The starting design is an 83-residue minibinder that rests its first and third helices against a loop-rich surface of its target, a ladderlectin-like protein from Percomorphaceae. All structures and outcomes described here are computed predictions, untested by experiment.

Target: MFAGCTTGWTQFNGKCYIYEPRSMTYAEAEKNCQNKGANLASVHSDEEYKHLQNVVYQATNANGQAWIGGSDCQQKGVWFWSDGTTFDYAKWCRGQPDNFGGNQGCAYMNYGDYDCLDWDDGICATLFPSVCIKRP

Starting design: MKKIKVTEDQFENAKLIFKEIVDDPELRKDPESVEKFLKKSGINNLSEEEKEEVKKEIKKIFEKEGLTAEEAIEEFKKLVEIQ

Co-folded model of the target and the binder:
Amino acid sequence: MFAGCTTGWTQFNGKCYIYEPRSMTYAEAEKNCQNKGANLASVHSDEEYKHLQNVVYQATNANGQAWIGGSDCQQKGVWFWSDGTTFDYAKWCRGQPDNFGGNQGCAYMNYGDYDCLDWDDGICATLFPSVCIKRP
Amino acid sequence: MKKIKVTEDQFENAKLIFKEIVDDPELRKDPESVEKFLKKSGINNLSEEEKEEVKKEIKKIFEKEGLTAEEAIEEFKKLVEIQ
């Protein structure tokens, strides 16, 4: 059996990705992904991040902000992926993560400052669309 | 100043960052807080002129003594038109 991704998901490197256009908090977005058998997207290489950016761009024709699965809410400065994979790669925008205000513990992509389309830490209650990832 | 147009989600997101700043006396007096507010709020449809006008108005709100977060948010709401 060739178990490709189901309708609506795109395949890259043996994983399936889907964009969720509804804006949600980080926790709601992770629960939404889990209801689909997935997690918020983890990123482990430049190639994976480029695919993730393409998923958002193809869905919206824009480089919009979206939740990804990184958080340091359990201990500031110690980042985890919600899917349990090792946090072994990061692509923070310059000056990030800065934990501005003391309550920014969730990672999102396409920050936008100085045209940077990489990551920022944000308040986890912020309403963003998201990208889910799962294995086939 | 013309009211800036924002979505409901943009307004809700801006309120989160606004509250963090207003509730923290150190952030409230920090000159970088106005810049960080705009960058992290997700309000990204402003001309450079509109950005400068909004920054001036936000700075005035942060400088007012004795406002609760709710009162400061009501002042901010006067600057926006929620779509």

On the binder's first helix, Asn13, Leu16 and Ile17 lie along target residues Ile123 to Leu127, and Ile21 meets the target's Phe100. On the third helix, Lys36, Lys39 and Lys40 pair with target aspartates.

The first design introduces I17V/K39H, and the predicted effect is positive. His39 gives up the lysine's salt bridge to target Asp113 but lies against Tyr111, Gly112 and Tyr114, while its backbone hydrogen-bonds to Gln65. The shorter Val17 only grazes the target. A ring may suit this aromatic patch, though neither replacement is tested alone. Both enter the running best.

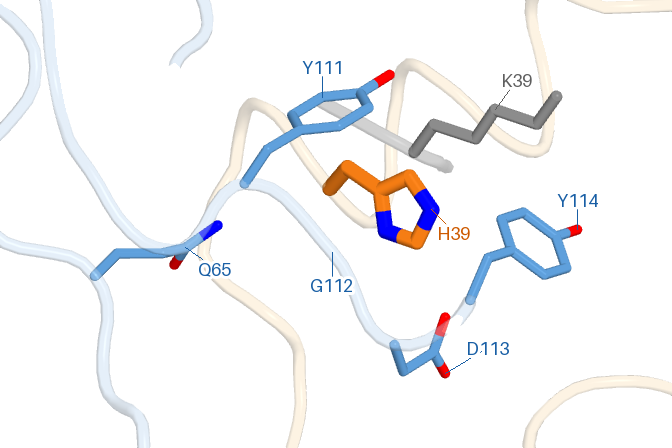
K39H beside target Gln65 and Tyr111 to Tyr114, with the old side chain gray, the new one orange and target residues blue. These views use one predicted model apiece and draw its polar contacts as dashes; the text counts only contacts that most of the models share.

With D9E/E20I/H39K, the predicted effect is strongly negative. The restored lysine finds a salt bridge to target Asp115 but leaves Gly112 and Tyr114. Ile20 cannot keep the glutamate's hydrogen bond to target Asn103, and Glu9 adds contact with Ser23. The result is consistent with a preference for histidine at 39, without proving it.

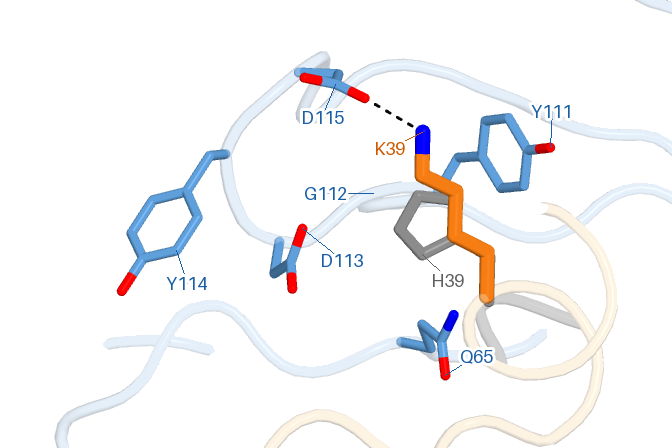
H39K near target Gln65, Tyr111, Tyr114 and Asp115.

N13I/K40D has a large negative predicted effect, and the model cannot place the binder reliably. In the running best, Asn13 hydrogen-bonds to the backbone of target Leu127, which an isoleucine side chain cannot do. Lys40 pairs with target Asp98 and Asp120, which would probably repel an aspartate.

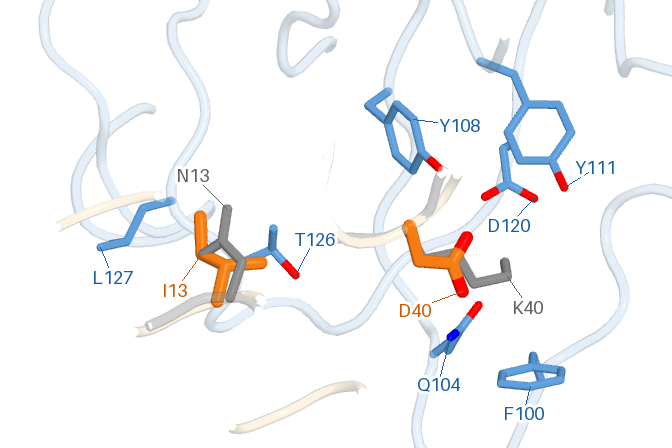
K40D and N13I laid onto the earlier pose, near target Phe100, Asp120, Thr126 and Leu127.

For E20Q/L27Q, the predicted effect is neutral, and the running best stands. Gln20 trades the hydrogen bond to target Asn103 for bonds to Gln104 and the Phe100 backbone, while Gln27 touches Phe100 as leucine did. The charge at 20 thus appears dispensable.

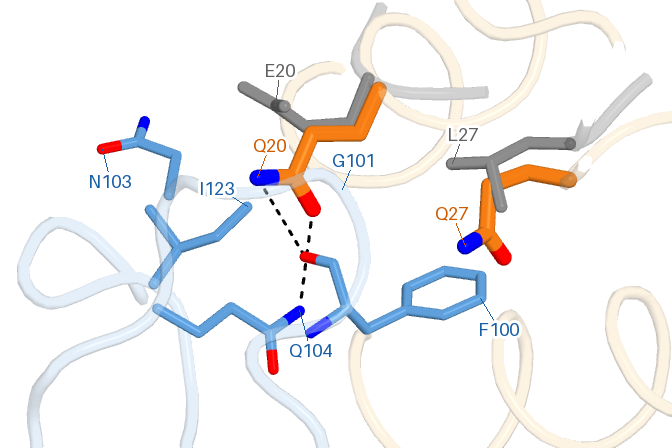
E20Q and L27Q around target Phe100, Gly101, Asn103 and Gln104.

The next design carries E20P/K40F, with a strongly negative predicted effect. Phe40 still leans on target Phe100 and Gln104, but loses the lysine's salt bridges and its hydrogen bonds to Gln104 and the Asp121 backbone. Pro20 makes little contact and may also distort the first helix.

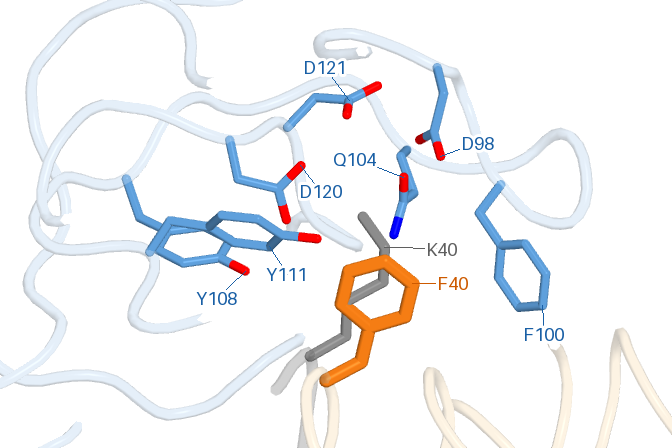
K40F among target Asp98, Phe100, Gln104, Asp120 and Asp121.

The predicted effect of N13D/I21F/L27A is sharply negative, with no dependable binding position. Aspartate lacks the amide hydrogen that Asn13 probably donates to the target backbone. The other replacements enlarge one of the binder's neighbours of target Phe100 and shrink another, so the cause remains open.

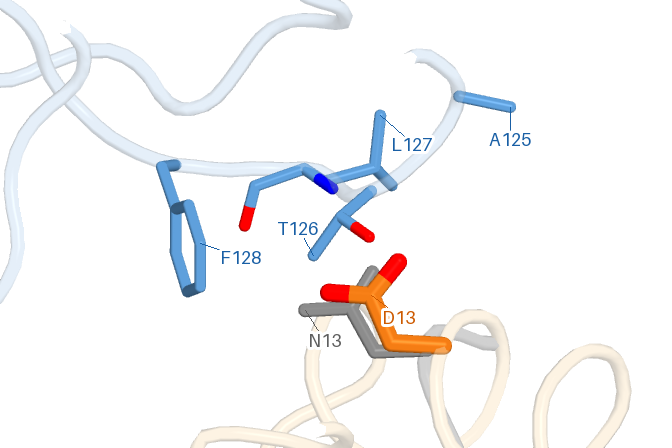
N13D laid onto the earlier pose, beside target Ala125 to Phe128.

D24N/S33N gives a positive predicted effect. Asp24 had no stable contact, whereas Asn24 hydrogen-bonds to the backbone of target Gly101, plausibly because an amide can donate where a carboxylate cannot. Asn33 sits more fully against target Phe100 than serine did, and the binder's Asn44 gains a hydrogen bond to Gln65. Both replacements are carried forward.

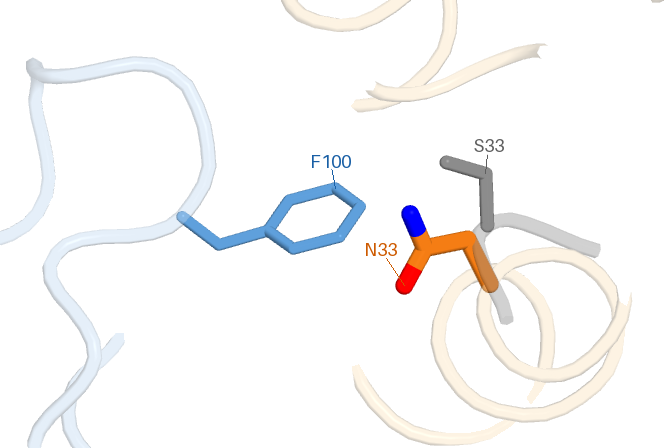
S33N next to target Phe100.

For E32Q/K40M, the predicted effect is negative. Met40 retains contact with target Phe100 but none of the lysine's polar bonds, and binder Asn44 lets go of Gln65. Position 32 only brushes target Tyr114 before and after, making position 40 the likelier cause.

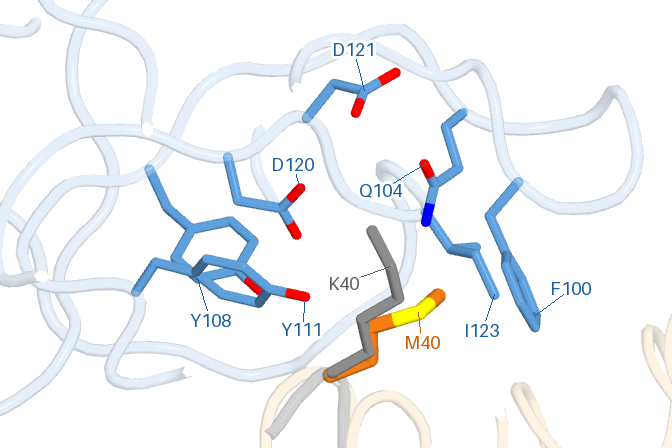
K40M near target Phe100, Gln104, Asp120 and Asp121.

Combining E20Y/E32V/H39N produces a negative predicted effect. Tyr20 touches only target Asn103, without the glutamate's hydrogen bond, and Val32 has no lasting contact. Asn39 keeps the backbone bond to target Gln65 but no longer covers Gly112. The thinner packing may explain the decline.

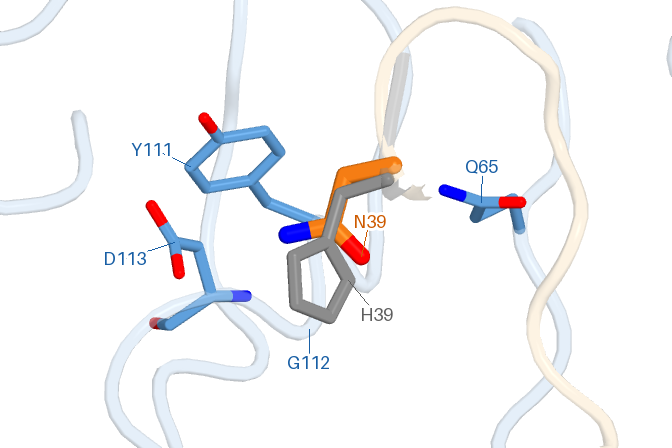
H39N beside target Gln65, Tyr111, Gly112 and Asp113.

L16F/I21D follows, and its predicted effect is severely negative, leaving the binder's placement uncertain. Leu16 had fitted against target Ile123 and Ala125, where a ring may be too bulky. Asp21 puts a charge where isoleucine offered target Phe100 a nonpolar surface.

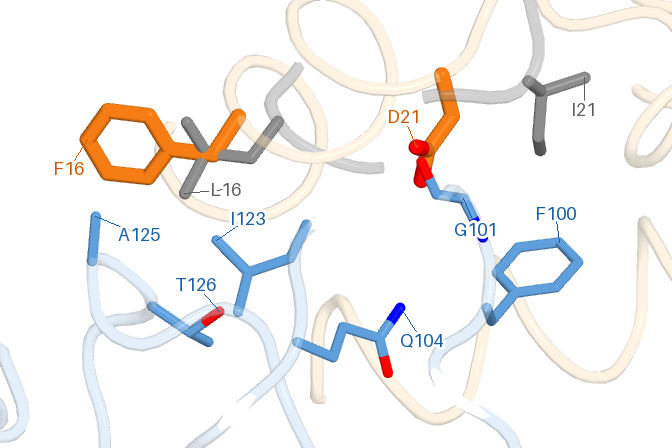
L16F and I21D near target Phe100, Ile123 and Ala125.

The pair E20Y/K40N has a strongly negative predicted effect. Here Tyr20 hydrogen-bonds to the target backbone at Phe100, Gly101 and Asn103, while binder Asn24 loses its bond to Gly101. Short, neutral Asn40 keeps only the bond to target Gln104. The tyrosine's new contacts apparently cannot make up for the lost salt bridges.

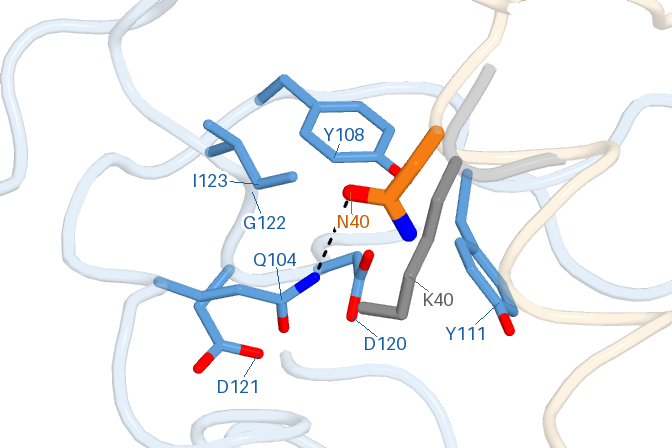
K40N near target Gln104, Asp120 and Asp121.

With L27R/G42A, the predicted effect is negative. Arg27 merely skims target Asp98 to Phe100, giving up leucine's packing without forming a salt bridge. Ala42 gains contact with target Phe128, but the binder's Asn24, Lys36 and Lys40 each lose some hold, suggesting a looser fit around the Phe100 loop.

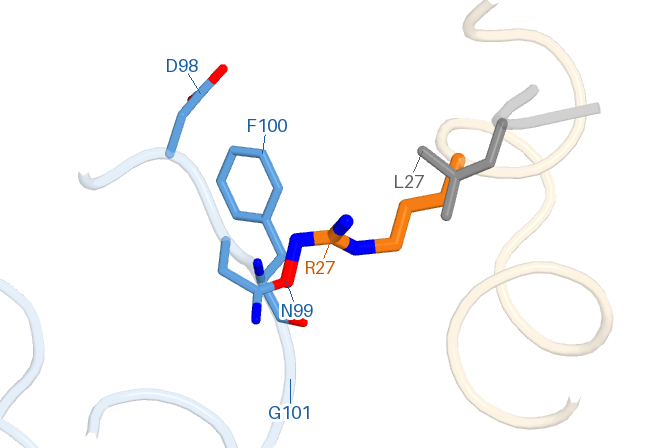
L27R alongside target Asp98 to Gly101.

A large negative predicted effect accompanies H39Q/G42V. Gln39 hydrogen-bonds to target Tyr111 and Asp113 but loses the packing on Tyr111 and Gly112 and the backbone bond to Gln65. Val42 presses on target Gln65 and Phe128, while binder Asn24 and Asn44 lose their hydrogen bonds. A branched residue may fit poorly in a loop that held glycine.

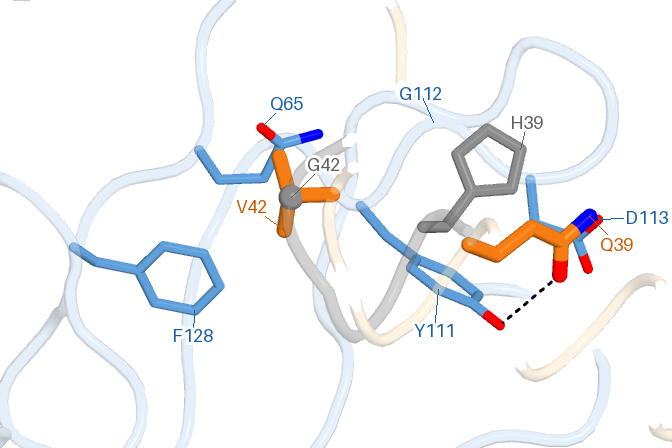
H39Q and G42V near target Gln65, Tyr111, Asp113 and Phe128.

The predicted effect of D9L/N13Q/E20L is strongly negative, and no trustworthy complex emerges. Asp9 had touched target Leu127, and Glu20 had hydrogen-bonded to Asn103. Gln13 preserves the amide but lengthens its reach, perhaps spoiling the bond to the Leu127 backbone.

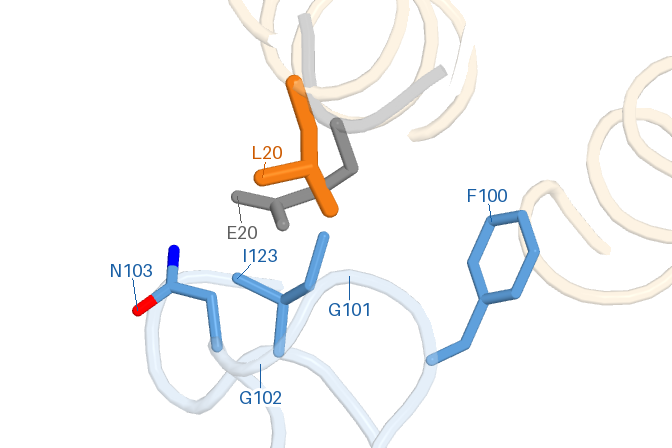
E20L near target Phe100, Gly101, Asn103 and Ile123.

E20Y/E32K carries a negative predicted effect. Tyr20 lies along target Phe100 to Gly102 and bonds to the Gly102 backbone, but leaves Asn103 and Ile123, and binder Asn24 again loses its bond to Gly101. Since Lys32 makes no persistent contact, the tyrosine is the more plausible cause.

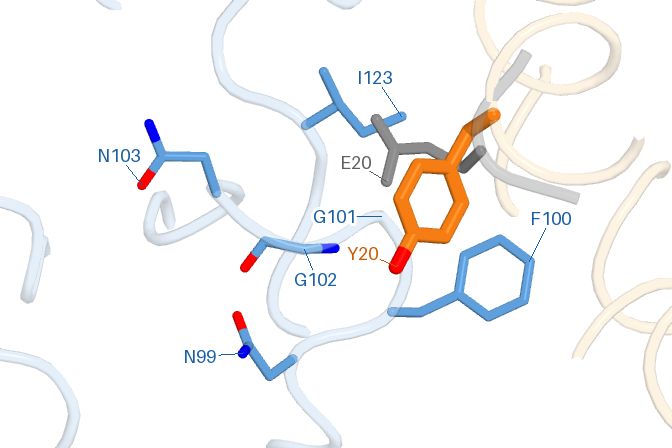
E20Y against target Phe100 to Asn103.

With F18L/E20A/E81K, the predicted effect is positive. Ala20 gives up the hydrogen bond to target Asn103 and only grazes that loop, while positions 18 and 81 have no regular target contact before or after. The contacts do not explain the gain. All three replacements are kept.

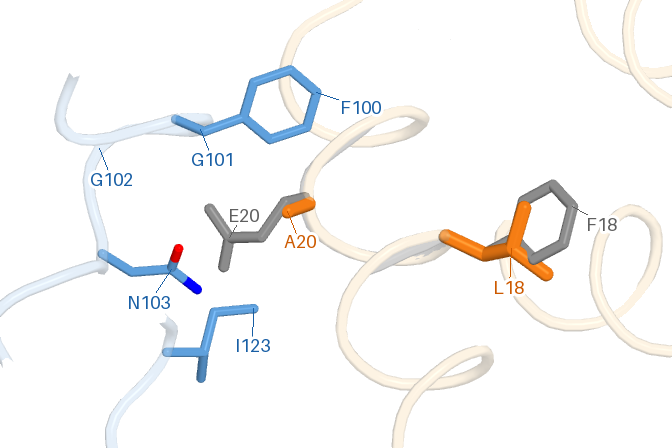
E20A and F18L near target Phe100, Gly101, Asn103 and Ile123.

This last design is the best overall. It carries I17V/F18L/E20A/D24N/S33N/K39H/E81K, is predicted to be far better than the start, and has a confidently modelled interface.

Final design: MKKIKVTEDQFENAKLVLKAIVDNPELRKDPENVEKFLHKSGINNLSEEEKEEVKKEIKKIFEKEGLTAEEAIEEFKKLVKIQ

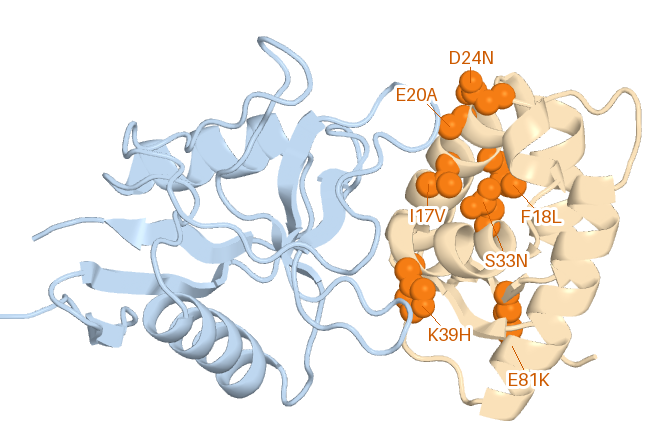
The final complex, with the target pale blue, the binder pale orange and side chains that differ from the start as orange spheres.

Against this target, the predictions favor a long, positively charged side chain at binder position 40, reaching target Asp98, Asp120 and Asp121, with Lys36 also pairing with Asp98. They favor surrounding target Phe100 with the binder's Ile21, Leu27, Asn33 and lysines, and fitting Leu16 against target Ile123 and Ala125. Short amides at binder positions 13 and 24 suit the target backbone at Leu127 and Gly101, and histidine at 39 suits the stretch from Tyr111 to Asp113. Position 20 can be small.

The designs that fare poorly replace Lys40, Asn13 or His39, put tyrosine at 20 or a charge at 21 or 27, or enlarge Leu16 or Gly42. The predictions favor avoiding these changes, although each appears only alongside other replacements, so its individual cost is inferred.